# Fitting a helical minibinder to a hydrogenase subunit

How can two helices grip a surface that mixes greasy side chains, positive charges and exposed backbone? Nonpolar groups need close cover, while polar groups need partners to replace the water they lose. That was the problem posed by this site on subunit B of the F420-non-reducing hydrogenase MvhADGHdrABC from Candidatus Methanofastidiosa.

The target sequence, possibly a single domain: MKRRIICNEDFCIGCRLCEVHCNVKHSKSRDIILAYKYEKEKEPSRMTFEQKEQVCGSIVCMNCKDPLCIKACSMGAIKIEDGTVIIDTDRCVGCWMCVMVCPFGAIKRGDKKAFKCDHCHDEEVPICVLNCPNKALMYEAD

The starting 81-residue binder: NPDKEEALNELSEMINFLDENIKRLSRMIKRLKREKKKVGSSGSKKARRLKRKIRIHKRAKKQHKELKKEFEEAYEEVEAQ

This is the structural model for those sequences.
């Protein structure tokens, strides 16, 4: 079944810890202290925090039922694994078509490859949800 | 440790990030408390919503302080090496 990360903007306080923990989860050490002690280059967060005045929220992959990014990828690099839309970076060539077609802006340009939120599919609960101090981020499984 | 200075810089940047969030949360809590005072007893449902928001922001501030303490301890550990 489809998994969804939902941001309740009424509870988002704009602290941006979700981006920090997302970056750490995908780092080499996967530990927040070790990442900042020893890792010199950190990959960008796979989520986007946005704020306008008093309203803020986080943009993540929506795990669409009919993902446009899969249809747009000519290399077959994007597929569904265990209910999660995943980019195979070994097949990705950096054409950015998935970035352009995503209606939510949830796919990002890396240095040479696209990357996106993978809902931390190897975790029971996405790290951004687990570490949201105000519980604005919620995790729902259909 | 050959990368001591770089580690101290990275830890310090994170401490500063958490400090700025704590300061912003403090300002938000003050604003919410002033709004709750204006509502008083005449708007008890709105007063309860504001009380809840204040509690939530205070919890977030506490979590930031706890994480900042962990980074400060890491900073002191690296500095002592």
């Amino acid at each position: 079944m489809k998994r969804r990360i939902i941001c309740n903007e009424d509870f988002c306080i704009g602290c941006r810890l979700c981006e920090v923990h997302c970056n750490v989860k995908h780092s080499k050490s996967r530990d927040i202290i070790l990442a900042y002690k020893y890792e010199k280059e950190k990959e960008p967060s796979r989520m986007t925090f946005e704020q306008k005045e008093q309203v803020c929220g986080s943009i993540v992959c929506m795990n669409c039922k009919d993902p446009l990014c899969i249809k747009a990828c000519s290399m077959g690099a994007i597929k569904i694994e265990d209910g999660t839309v995943i980019i195979d970076t070994d097949r990705c060539v950096g054409c950015w078509m998935c970035v352009m077609v995503c209606p939510f802006g949830a796919i990002k340009r890396g240095d040479k490859k696209a990357f996106k939120c993978d809902h931390c599919h190897d975790e029971e609960v996405p790290i951004c949800v687990l570490n949201c101090p105000n519980k604005a981020l919620m995790y729902e499984a259909d | 440790n050959p990368d001591k200075e770089e580690a101290l810089n990275e830890l310090s940047e994170m401490i500063n990030f958490l400090d700025e969030n704590i300061k912003r949360l403090s300002r938000m809590i003050k604003r919410l408390k002033r709004e709750k005072k204006k509502v008083g007893s005449s708007g008890s449902k709105k007063a309860r919503r504001l009380k809840r928001k204040i509690r939530i922001h205070k919890r977030a501030k506490k979590q930031h302080k706890e994480l900042k303490k962990e980074f400060e301890e890491a900073y002191e550990e690296v500095e002592a090496q």

All structures and changes in binding described here came from computation, not experiment. Each mutant was compared with the parent, meaning the best design up to that point. Substitutions always refer to the binder.

## F17L/E77Y

F17, in the binder's first helix, rested against target R16 and V20, while E77, in the second, formed a salt bridge with target K37. The mutant scored below the parent and could not be placed reliably on the target. Losing either the aromatic surface or the charge pair may have been responsible.

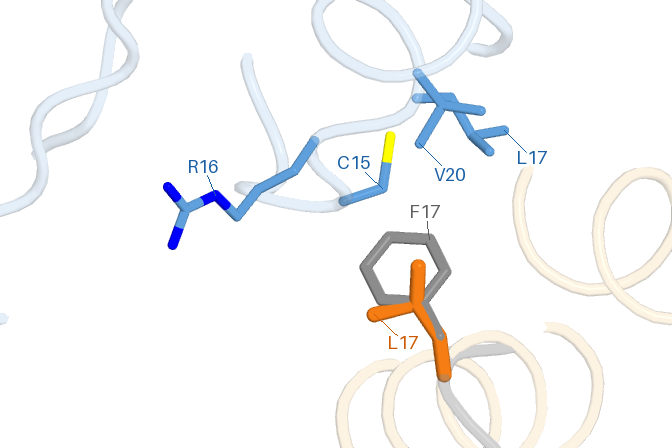
F17L laid onto the parent's pose near target R16 and V20, with the old side chain gray, the new one orange and target residues blue. The close-ups each come from a single predicted structure, whose polar contacts are dashed; some don't hold up in repeat predictions, and the text doesn't count them.

## L11F/F17W

Both substitutions added bulk to the first helix, where L11 met target Y36 and K37 and F17 met target R16 and V20. This pair scored below the parent, with an uncertain binding mode. Crowding was plausible, but could not be assigned to either ring.

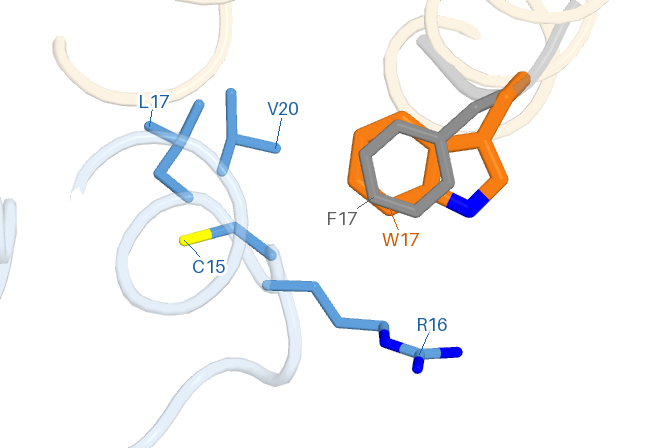
F17W beside target C15, R16, L17 and V20.

## E10R

This substitution reversed a charge in the first helix, where E10 formed a salt bridge with target K42. It scored above the parent and was carried forward. R10 hydrogen-bonded to the backbone of target Y36, K37 and E39 and lay against E39, although binder A7 lost its contact with target K37. Carbonyls at the end of a helix often lack partners, and arginine can reach several at once, which probably outweighed the lost salt bridge.

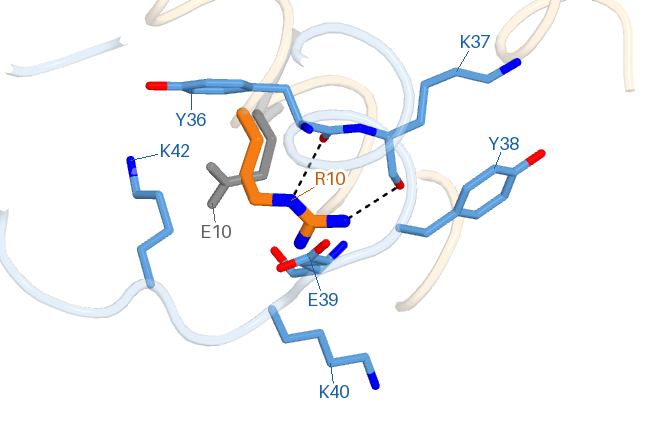
E10R with target residues Y36 through K40 and K42.

## R24H/R59L

R24, in the first helix, donated hydrogen bonds to the backbone of target I13 and G14; R59, in the second, only grazed target P133 and K135. Replacing both gave a mutant that scored below the parent. H24 merely brushed target G14, and L59 target P133. The binder shifted, breaking two of its R10 backbone bonds. Histidine may have been too short to stand in for arginine.

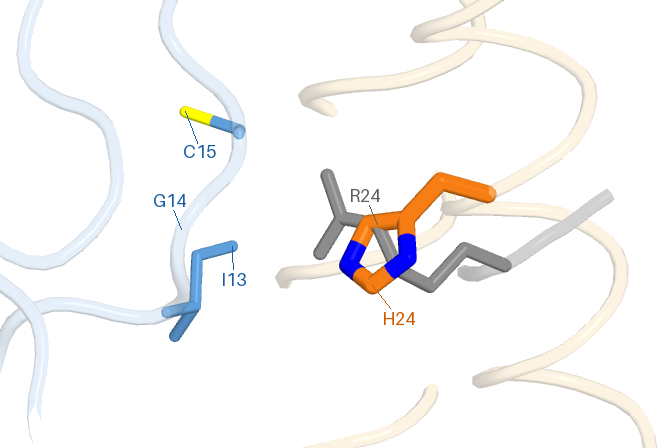
R24H near target I13, G14 and C15.

## R59K/F71Y

In the second helix, R59 lay at the edge of target P133 and K135, and F71 covered target I32, I33 and Y36. The mutant scored below the parent. K59 found no lasting partner, while Y71 moved to target V24, S27, K28 and S29, hydrogen-bonding to both serine backbones. In this shifted pose, binder R10 again lost two backbone bonds. The added hydroxyl may have suited the original nonpolar patch poorly.

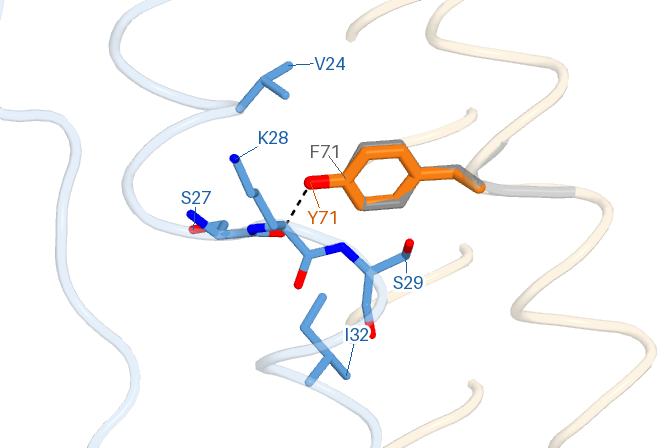
F71Y, with the old binder laid onto the new pose, among target V24, S27, K28, S29 and I32.

## R10Y/H57Y

Tyrosines replaced R10, which bonded to the backbone of target Y36, K37 and E39, and H57, which touched target I13 from the second helix. The result scored far below the parent, and no dependable pose emerged. Tyrosine cannot reproduce arginine's fan of hydrogen-bond donors, a likely cost, though Y57 may also have contributed.

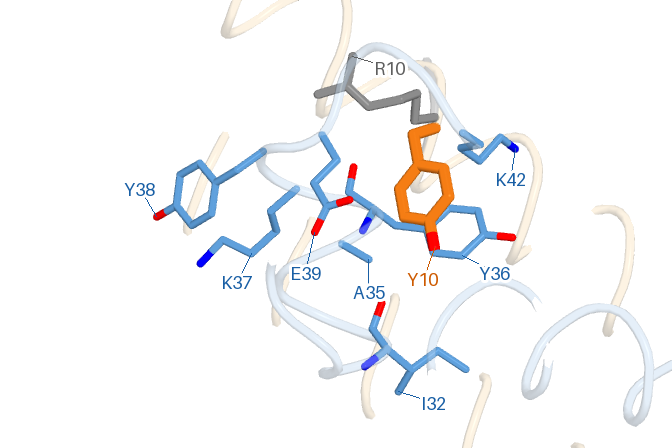
R10Y laid onto the parent's pose near target Y36, K37 and E39.

## F17M/L25S

In the first helix, F17 contacted target R16 and V20, and L25 contacted target I13. This mutant scored above the parent and replaced it. M17 settled against target L17 and V20, while S25 hardly reached I13. Elsewhere, binder I56 gained contact with target F11, and binder H57 hydrogen-bonded to target N134. A flexible methionine and a smaller residue at 25 may have let the helices seat better, but their effects were not separated.

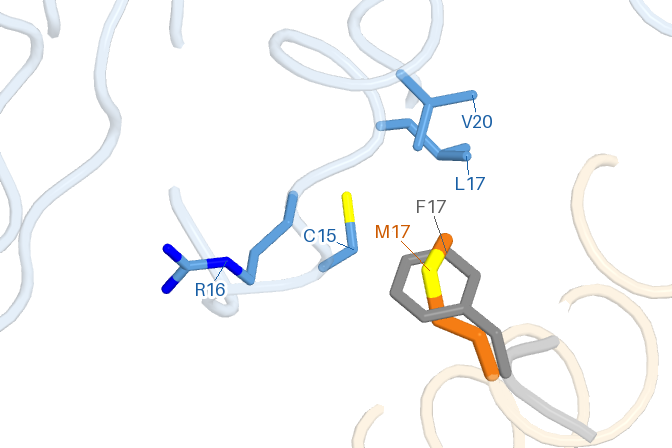
F17M alongside target R16, L17 and V20.

## R59W/E70K

In the second helix, R59 now hydrogen-bonded to the backbone of target P133 but sat close to the like charge of target K135. E70 leaned on target I33. The mutant scored above the parent, so both substitutions were kept. W59 and K70 only skimmed P133 and I33, respectively, and binder M17 gained contact with target R16. These sparse contacts left the improvement largely unexplained.

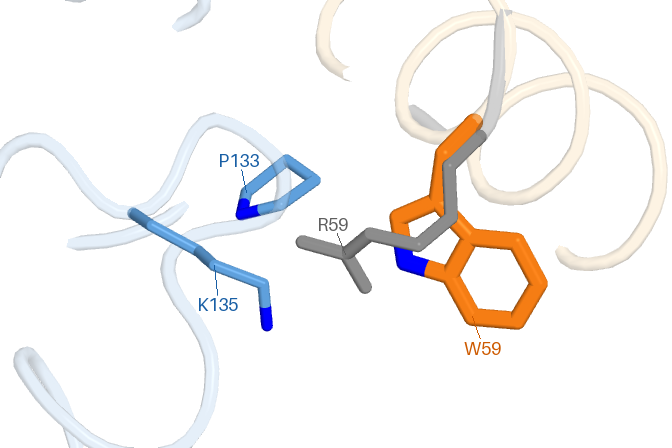
R59W near target P133 and K135.

## R52F/A60R

R52 had no persistent target contact, whereas A60, further along the second helix, sat against target P133 and N134. The pair scored far below the parent and yielded no trustworthy complex. Arginine probably needed more room than the alanine's site offered, although an effect of F52 could not be excluded.

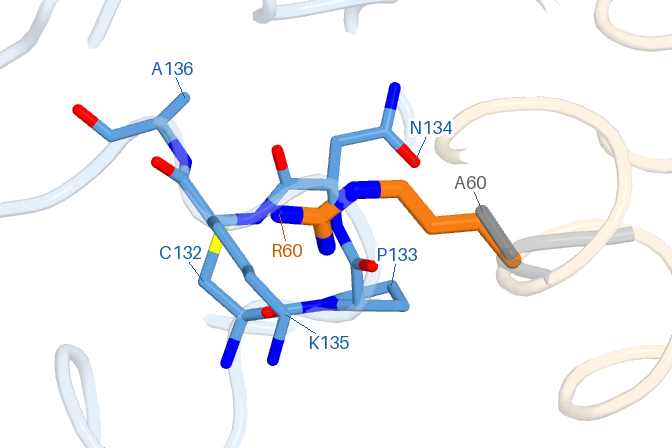
A60R laid onto the parent's pose beside target P133, N134 and K135.

## R52K

Here the unpartnered R52 was exchanged for another positive residue. The mutant scored level with the parent, which was retained. K52 made no stable contact either, so the exchange apparently changed little at the interface.

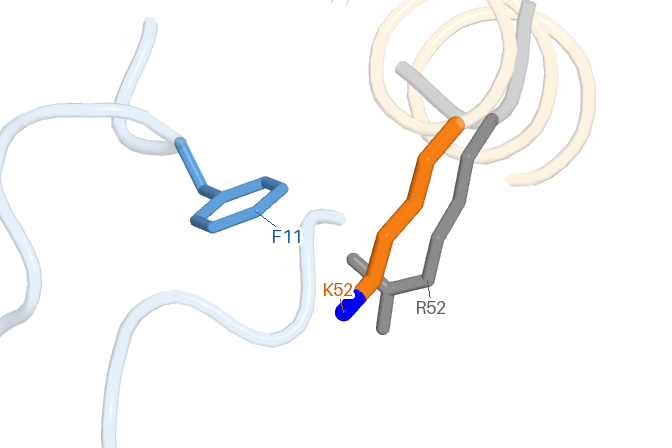
R52K with target F11.

## L11F

L11, lying against target Y36 and K37, was now enlarged on its own. The mutant scored about the same as the parent and was not adopted. F11 of the binder kept both contacts, but binder R10 lost its bond to target E39, and binder E77 its salt bridge to target K37. The ring thus seemed tolerable, which cast suspicion on F17W in the earlier pair, although the parent had since changed.

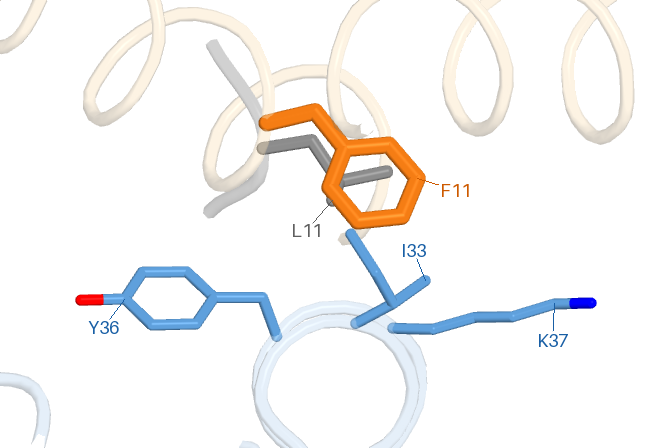
L11F against target I33, Y36 and K37.

## M14V

M14 reached from the first helix to both V20 and Y36 of the target. With valine there, the design scored far below the parent. V14 touched only Y36, and binder M17 lost its contacts with target R16 and L17. The short, branched side chain probably could not span the hydrophobic patch, and valine is also less suited to a helix.

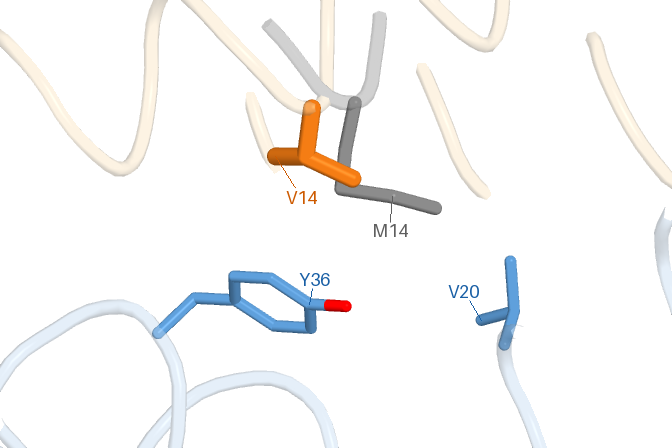
M14V near target V20 and Y36.

## I56M/F71S

Two hydrophobic residues of the second helix were changed: I56, against target F11 and N134, and F71, against target I32, I33 and Y36. This mutant scored far below the parent, and its position on the target was unresolved. Stripping the ring from position 71 was the likelier cause, though M56 was not tested alone.

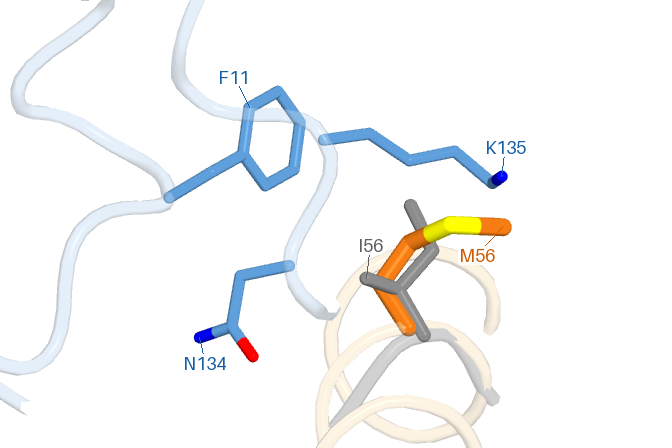
I56M laid onto the parent's pose near target F11, N134 and K135.

## R31N/A60S

R31, in the first helix, just reached target Q54, and A60 abutted target P133 and N134. The mutant scored on a par with the parent, which stayed in place. N31 had no regular partner. S60 kept the P133 contact and hydrogen-bonded to N134, while binder R24 lost its bond to target G14. Serine was evidently small enough to fit, and the polar gain and loss may have cancelled.

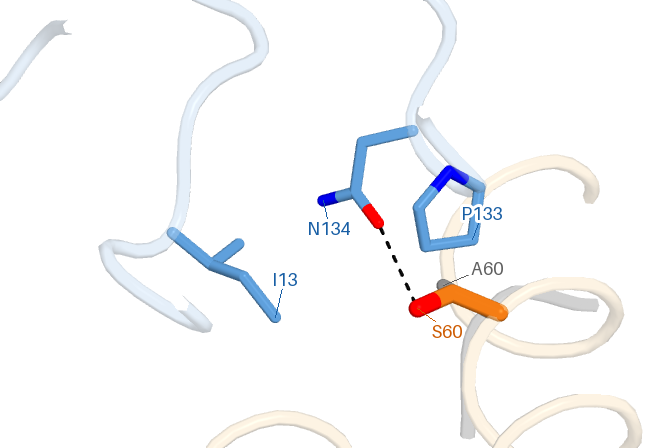
A60S among target I13, P133 and N134.

## A7Q/L11W

These positions lay one turn apart in the first helix, A7 lightly touching target Y36 and K37 and L11 resting against them. The enlarged pair scored far below the parent, with no credible placement. Together they may have overfilled a space that had accepted phenylalanine at position 11.

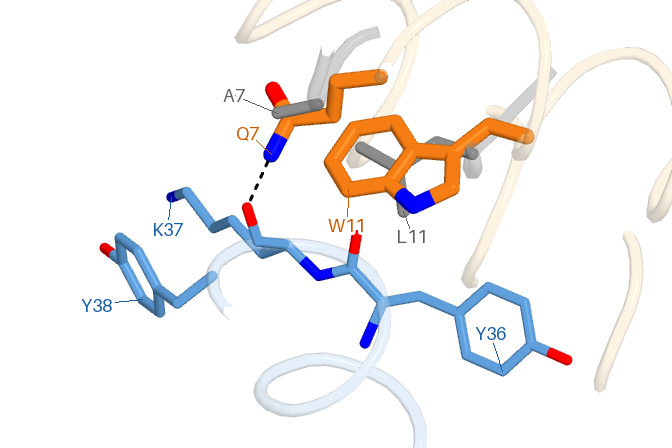
A7Q/L11W facing target Y36, K37 and Y38.

## W59R/Q63W

W59 and Q63, a turn apart in the second helix, each made only glancing contact with target P133. The mutant scored above the parent and took its place. W63 lay against target N131 and P133, and binder H57 and A60 gained contact with target I13, though H57 lost its bond to target N134. R59 was again near the positive target K135. Aromatic rings stack well on proline, so W63 was the more plausible source of the gain, although it was not isolated.

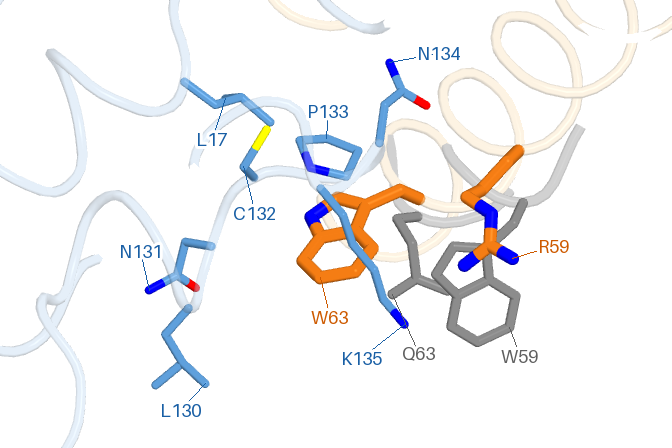
W59R/Q63W near target N131, P133 and K135.

## What the target wants from a binder

The best design carried E10R, F17M, L25S, Q63W and E70K, with position 59 back to arginine. It scored far above the starting binder, and its interface was predicted with confidence.

Its sequence: NPDKEEALNRLSEMINMLDENIKRSSRMIKRLKREKKKVGSSGSKKARRLKRKIRIHKRAKKWHKELKKKFEEAYEEVEAQ

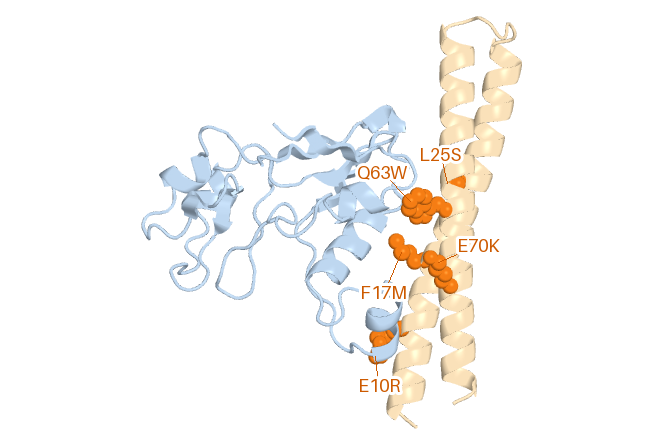
The final complex, with the target pale blue, the binder pale orange and side chains that differ from the start as orange spheres.

The predictions favor a hydrophobic center with polar anchors around it. The clearest evidence, from single substitutions, supports a long nonpolar residue at binder position 14, spanning target V20 and Y36, and arginine at 10, bonding to the target backbone at Y36, K37 and E39.

Paired substitutions suggest, less firmly, methionine at binder position 17 against target R16 and V20, phenylalanine at 71 over target I32, I33 and Y36, and tryptophan at 63 on target P133. They also support arginine at 24 for the target G14 backbone and a small residue at 60. Leucine or phenylalanine served at 11, and arginine or lysine at 52, while position 59 showed no consistent preference. In the final model, binder N21 also bonded to the target C15 backbone, and acidic binder residues paired with target K37 and K40.

Predicted binding suffered in mutants that shortened position 14, put a hydroxyl-bearing residue at 71, removed arginine from 10 or 24, or added substantial bulk at 60 or at 7 and 11 together. The models argue for avoiding these changes, and for checking whether each new contact disturbs the anchors already in place.